A proline set within a β strand, where prolines are uncommon, is the most distinctive residue of the site considered here. The target was a PilZ domain-containing protein from Myxococcota, and the starting design was a helical minibinder of 91 residues.

Target sequence: MTDARFHPRLRIHAHADIIGSEVVLARPLDDLSLGGCKFVGPAWEEAGQQVALVLSFPALSASLPLTGMVVRGGDEDMAIRFVHITDEQKGALRKHILDSQEAAGA

Starting binder sequence: SNLLDKVDVSGLSSRDLSILITETAHFLRMKAEGPDKGLTADSFREMAGEVVKREGVTSPELIEIFDIVAEMNMKEQKEVVFRAQAVLNSQ

All structures were modeled, so every binding effect below is a prediction, not a measurement. Each variant was made from and compared with the template, meaning the best design up to that point. Mutations always refer to the binder.

## Q85Y

The Q85Y variant was predicted to bind the target less avidly than the template. It replaced a polar amide in helix 5 with a large aromatic ring. Neither design could be placed reliably on the target, so no contact explained the loss, and Gln85 stayed.

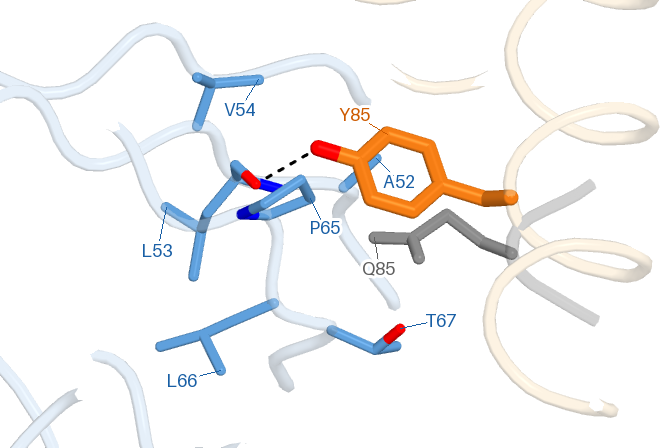
Q85Y, with the old side chain in gray, the new one in orange and target residues, including Ala52, Pro65 and Leu66, in blue. Dashes in these pictures mark polar contacts in a single prediction; the description keeps to bonds found in a majority of the models.

## H26F

The computed verdict on H26F was essentially unchanged binding. The mutation kept a ring at this helix 2 position but removed its hydrogen-bonding groups. The binding mode was uncertain before and after, and the mutation was not kept.

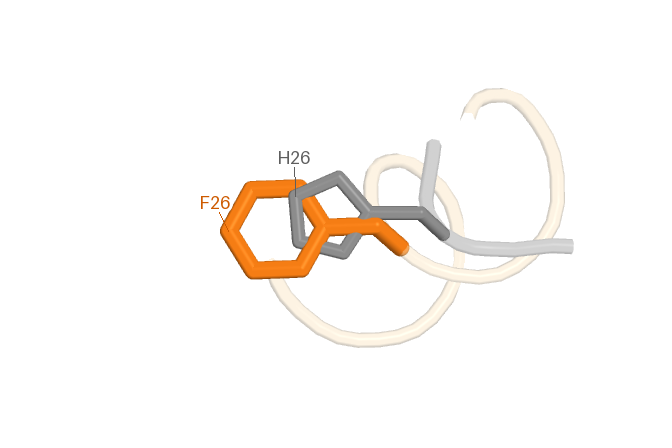
H26F, with no target residue near enough to be drawn.

## S18V

S18V likely disfavored complex formation and was dropped. Valine put a branched, nonpolar group in place of a small hydroxyl side chain in helix 2. Without a dependable model of either complex, the cause remained unknown.

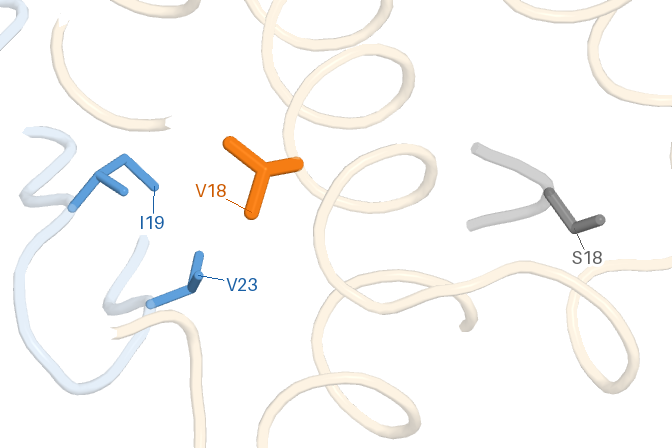
S18V near target Ile19 and Val23, with the old binder overlaid on the new pose.

## T22Y, K78Y and L88T

With T22Y, K78Y and L88T on the binder, predicted affinity decreased relative to the template. Helices 2 and 5 each gained a bulky tyrosine, while helix 5 lost a positive charge and a leucine. The binder still had no well-defined position on the target, and none of the mutations could be blamed individually or was carried forward.

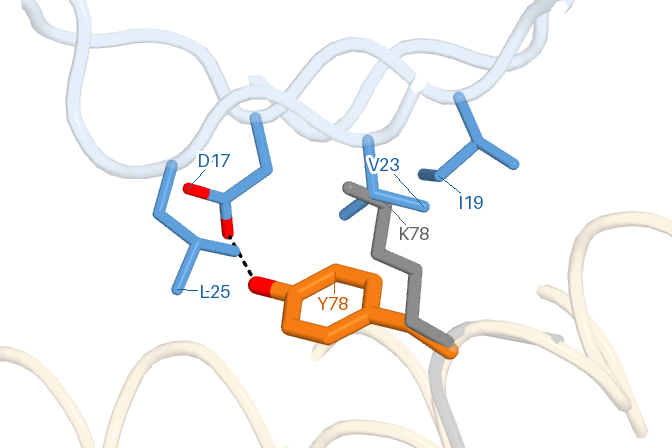
K78Y near target Asp17, Ile19, Val23 and Leu25, with the old binder overlaid on the new pose.

## G49E, F66L and Q85L

The binder with G49E, F66L and Q85L was a weaker predicted hit than the template. It added an acid to helix 3, shrank a hydrophobic side chain in helix 4 and made position 85 in helix 5 nonpolar. No trustworthy interface emerged to interpret, and the starting design remained the template.

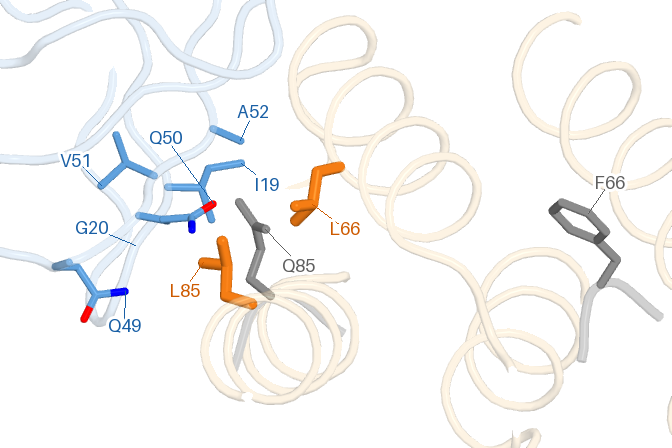
Q85L and F66L with target Ile19, Gln50, Val51 and Ala52, the old binder superposed on the new pose.

## T22I, E50D and Q85L

The variant carrying T22I, E50D and Q85L was expected to bind far more avidly than the template. Where the starting design had no reliable placement, this one formed a defined interface. In helix 2, binder Ile22 packed against target Val54, Ser63 and Pro65. In helix 5, binder Leu85 lay against target Ala52, Pro65 and Leu66. Binder Asp50, in helix 3, made no consistent contact.

Exchanging polar threonine and glutamine for aliphatic side chains plausibly suited this largely nonpolar face of the target's strands. No single mutation could take the credit, however, and Q85L had already appeared in a losing combination. All three were carried forward in the new template.

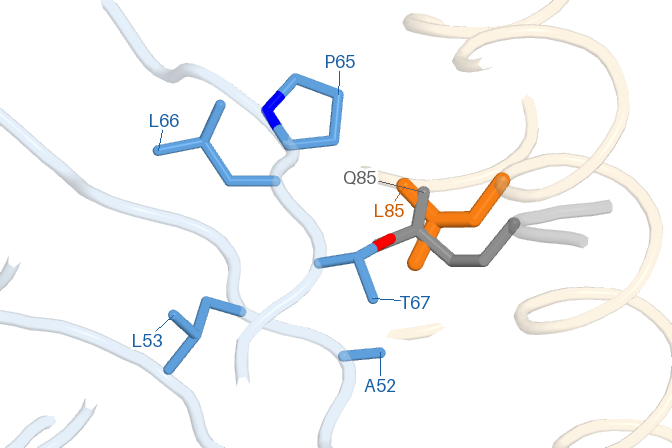
Q85L with target Ala52, Leu53, Pro65, Leu66 and Thr67.

## L88I

For L88I, the predicted verdict was about the same binding. Binder Leu88, late in helix 5, had only grazed target Pro65, Thr86 and Gln89, and isoleucine still brushed the last two. Binder Ile22 also lost its packing against target Val54. Position 88 seemed peripheral enough to tolerate an isomer, but the template kept leucine.

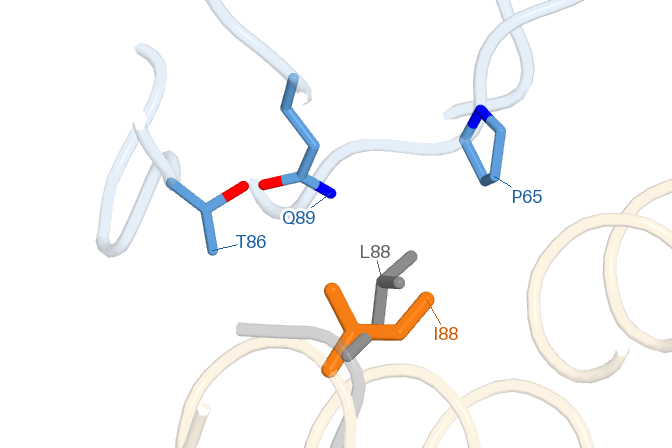
L88I with target Pro65, Thr86 and Gln89.

## A25L

A25L likely disfavored complex formation, and by a large margin. Binder Ala25, in helix 2, had made light contact with target Ile19 and Val54, whereas leucine packed against both and against Asp17. The larger side chain may have crowded the helix against the strands or pressed nonpolar atoms onto a charged group. More contact did not make a better design, and Ala25 was retained.

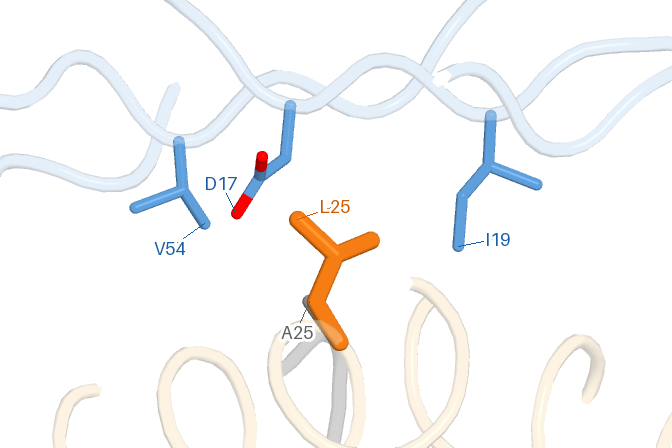
A25L with target Asp17, Ile19 and Val54.

## M47R

With M47R on the binder, computed affinity increased relative to the template. Neither methionine nor arginine at this helix 3 position touched the target consistently, so contacts did not explain the gain. An effect on the binder's own fold or its overall charge was possible. This variant became the template.

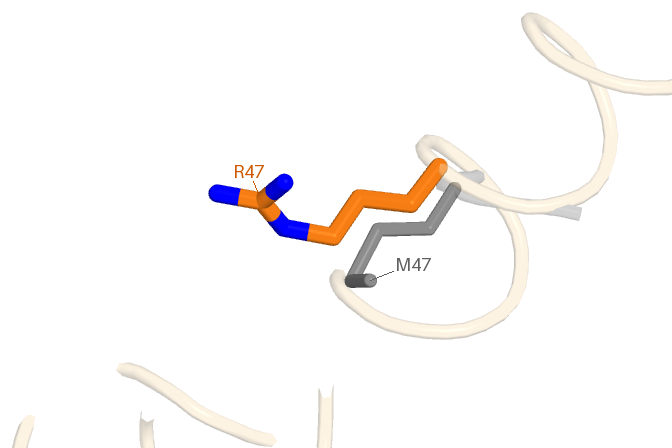
M47R, with no target residue within drawing range.

## A32F, E33F and N89Q

The binder with A32F, E33F and N89Q was modeled as a weaker hit than the template. In helix 2, Phe32 reached target Val23, where alanine had made no lasting contact. Binder Phe33 lay against target Val24 and Leu25, replacing the glutamate's faint contact with Ala26. In helix 5, Gln89 preserved the asparagine's hydrogen bond to target Thr67 and its packing against His84, and added a bond to the Thr67 backbone and contact with the target's own Gln89.

Elsewhere, packing was lost between binder Arg29 and target Asp17, and between binder Val81 and target Ile19. Gains at the edges may thus have come at the expense of the existing fit. The set was discarded.

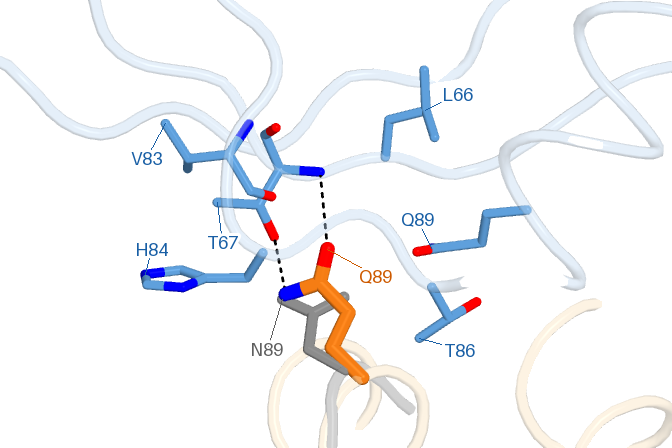
N89Q with target residues including Thr67, His84, Thr86 and Gln89.

## K78W, L85T and Q91Y

The K78W, L85T and Q91Y variant was likely to bind far less avidly than the template. In the template, binder Lys78 lay along target Ile19 and hydrogen-bonded to the backbone of Ser21. Binder Leu85 covered target Ala52, Pro65 and Leu66, and the binder's terminal Gln91 skimmed target Thr86. After mutation, the binder could no longer be placed with confidence. Losing the lysine's amine or the leucine's nonpolar bulk could have contributed, but the effects were not separable, and all three mutations were rejected.

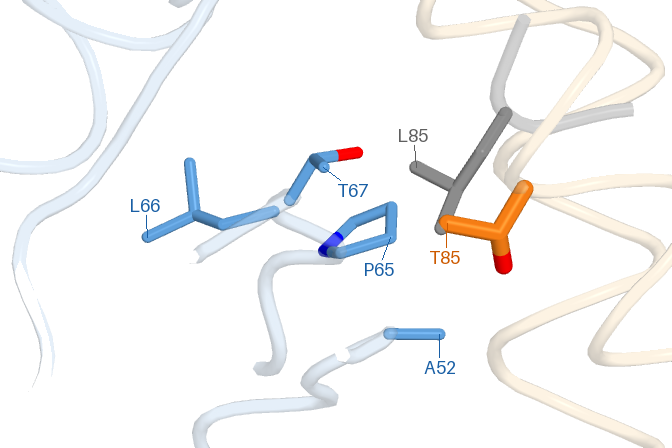
L85T with target Ala52, Pro65, Leu66 and Thr67.

## R47M, L85M and L88Y

The modeled verdict on R47M, L85M and L88Y was greatly reduced binding. Position 47 still had no regular partner on the target, and binder Met85 met the same target Ala52, Pro65 and Leu66 as leucine had. Binder Tyr88 packed against target Pro65 and Gln89, which Leu88 had only grazed. Undoing the favorable M47R probably accounted for some of the loss, and a more flexible methionine or a bulky tyrosine may have added to it. The template was unchanged.

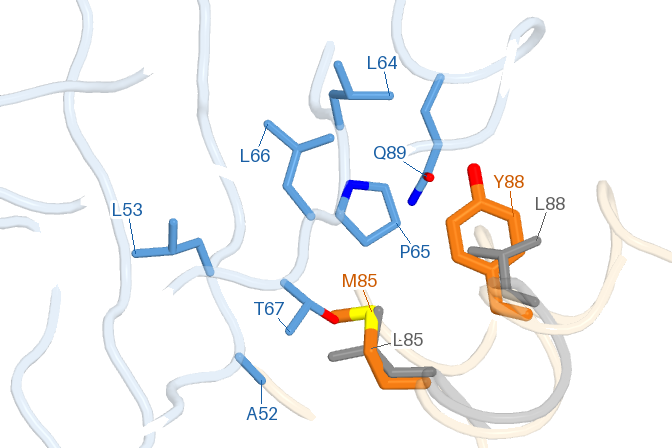
L85M and L88Y with target residues including Ala52, Pro65, Leu66 and Gln89.

## S43D

S43D likely left complex formation unaffected. Neither serine nor aspartate at this helix 3 position engaged the target steadily, which may be why the extra negative charge was tolerated. It was not adopted.

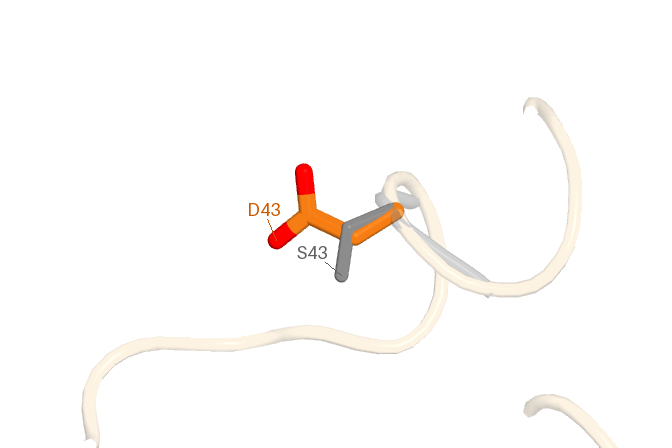
S43D, with no target residue close enough to appear.

## I22D, E33V and L88I

With I22D, E33V and L88I on the binder, predicted affinity fell far below the template's. Binder Asp22 formed a hydrogen bond to target Ser63 but gave up the isoleucine's packing against Val54, Ser63 and Pro65. Binder Val33 rested against target Leu25 instead of brushing Ala26, and Ile88 again made only glancing contact with target Thr86 and Gln89.

Since L88I alone had been roughly neutral, the likeliest cause was placing a carboxylate against a nonpolar patch, where a hydrogen bond seldom repays the cost of shedding water. A contribution from E33V could not be excluded. None was kept.

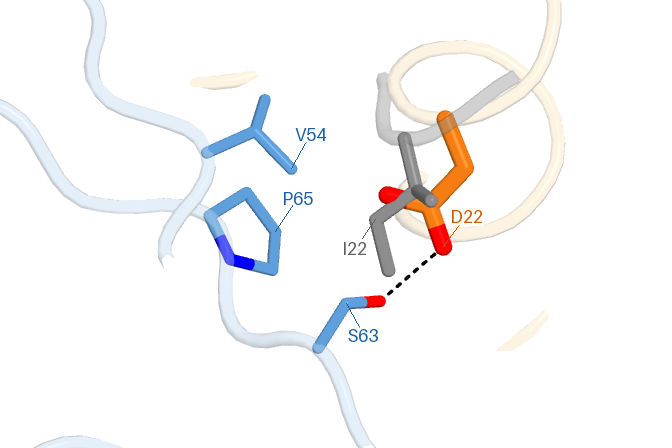
I22D with target Val54, Ser63 and Pro65.

## V81I

The binder with V81I was a weaker computed hit than the template. Binder Val81, in helix 5, had packed against target Ile19, while isoleucine only skimmed Ile19 and Ala52. The extra carbon apparently spoiled a close fit, so valine stayed.

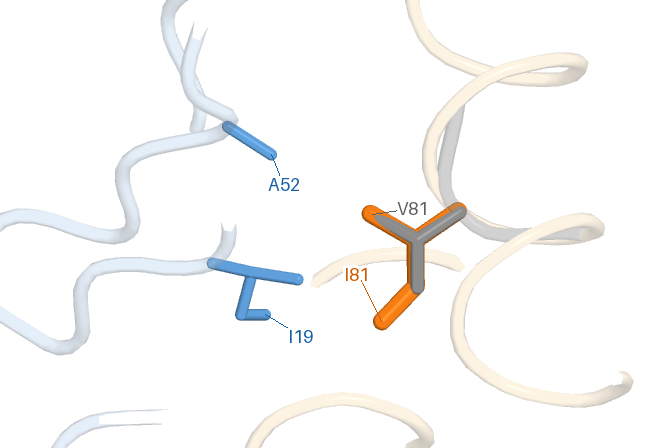
V81I with target Ile19 and Ala52.

## E71D

The E71D variant was expected to bind about as well as the template. It shortened an acidic side chain in helix 4 without altering its charge, and neither form held a contact with the target. The template kept Glu71.

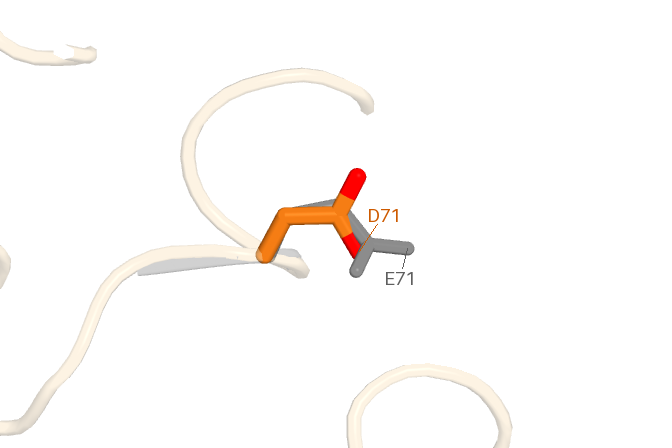
E71D, with no target residue near enough to show.

## I21L

The predicted verdict on I21L was sharply reduced binding. Both isomers packed against target Pro65 from helix 2, but in the variant binder Leu85 lost contact with Pro65 and met target Thr67 instead. This suggested that the branching at position 21 helped set how both helices sat around the proline. Ile21 was retained.

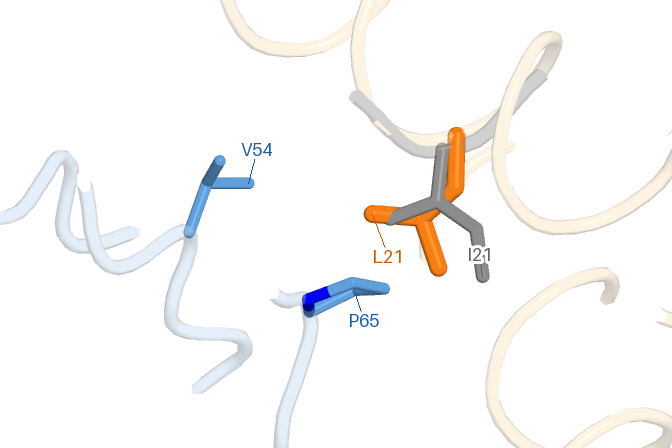
I21L with target Val54 and Pro65.

## S14L

S14L likely disfavored complex formation. Early in helix 2, serine and leucine alike made only marginal contact with target Glu88, and in the variant binder Leu88 gained packing against target Gln89. These contacts did not clearly explain the loss, though a nonpolar side chain may be a poorer neighbor for an acid. The mutation was dropped.

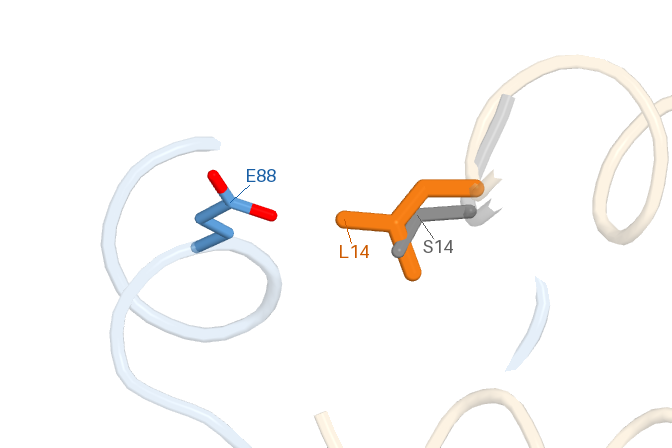
S14L with target Glu88.

## The final design

The best design overall was the M47R variant, which also carried T22I, E50D and Q85L. It was predicted to bind far better than the starting design, with a confidently modeled interface.

Final binder sequence: SNLLDKVDVSGLSSRDLSILIIETAHFLRMKAEGPDKGLTADSFRERAGDVVKREGVTSPELIEIFDIVAEMNMKEQKEVVFRALAVLNSQ

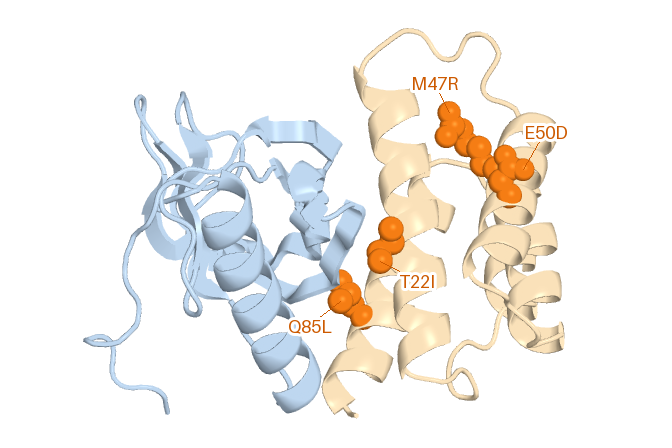
The whole final complex, with the target in pale blue, the binder in pale orange and side chains that differ from the start as orange spheres.

The predictions favored a binder that laid two helices on the target's strands and surrounded target Pro65 with mostly aliphatic side chains. Binder Ser18, Ile21 and Ile22 met the proline from helix 2, and Leu85 met it from helix 5. Isoleucine was preferred to leucine at 21, and the best design paired isoleucine at 22 with leucine at 85, although those two were only ever changed in combinations. Alongside them, the binder's compact Val81 and aromatic Phe82 covered target Ile19, with the ring also reaching target Val51 and Ala52.

Polar side chains bordered this nonpolar center. Binder Arg29 formed a salt bridge with target Asp17 and lay against Leu25 and Ala26. Binder Lys78 hydrogen-bonded to the backbone of target Ser21, and binder Asn89 bonded to target Thr67 while resting against His84. Arginine was favored over methionine at binder position 47, despite having no stable contact.

The models argued against extra bulk at binder positions 25 and 81 and against leucine at 14. Less directly, through combined mutations, they disfavored an acid at 22 and large aromatics at 32, 33, 78 and 88. Overall, they favored closely fitting side chains around target Pro65 and Ile19 over larger ones that simply touched more of the target.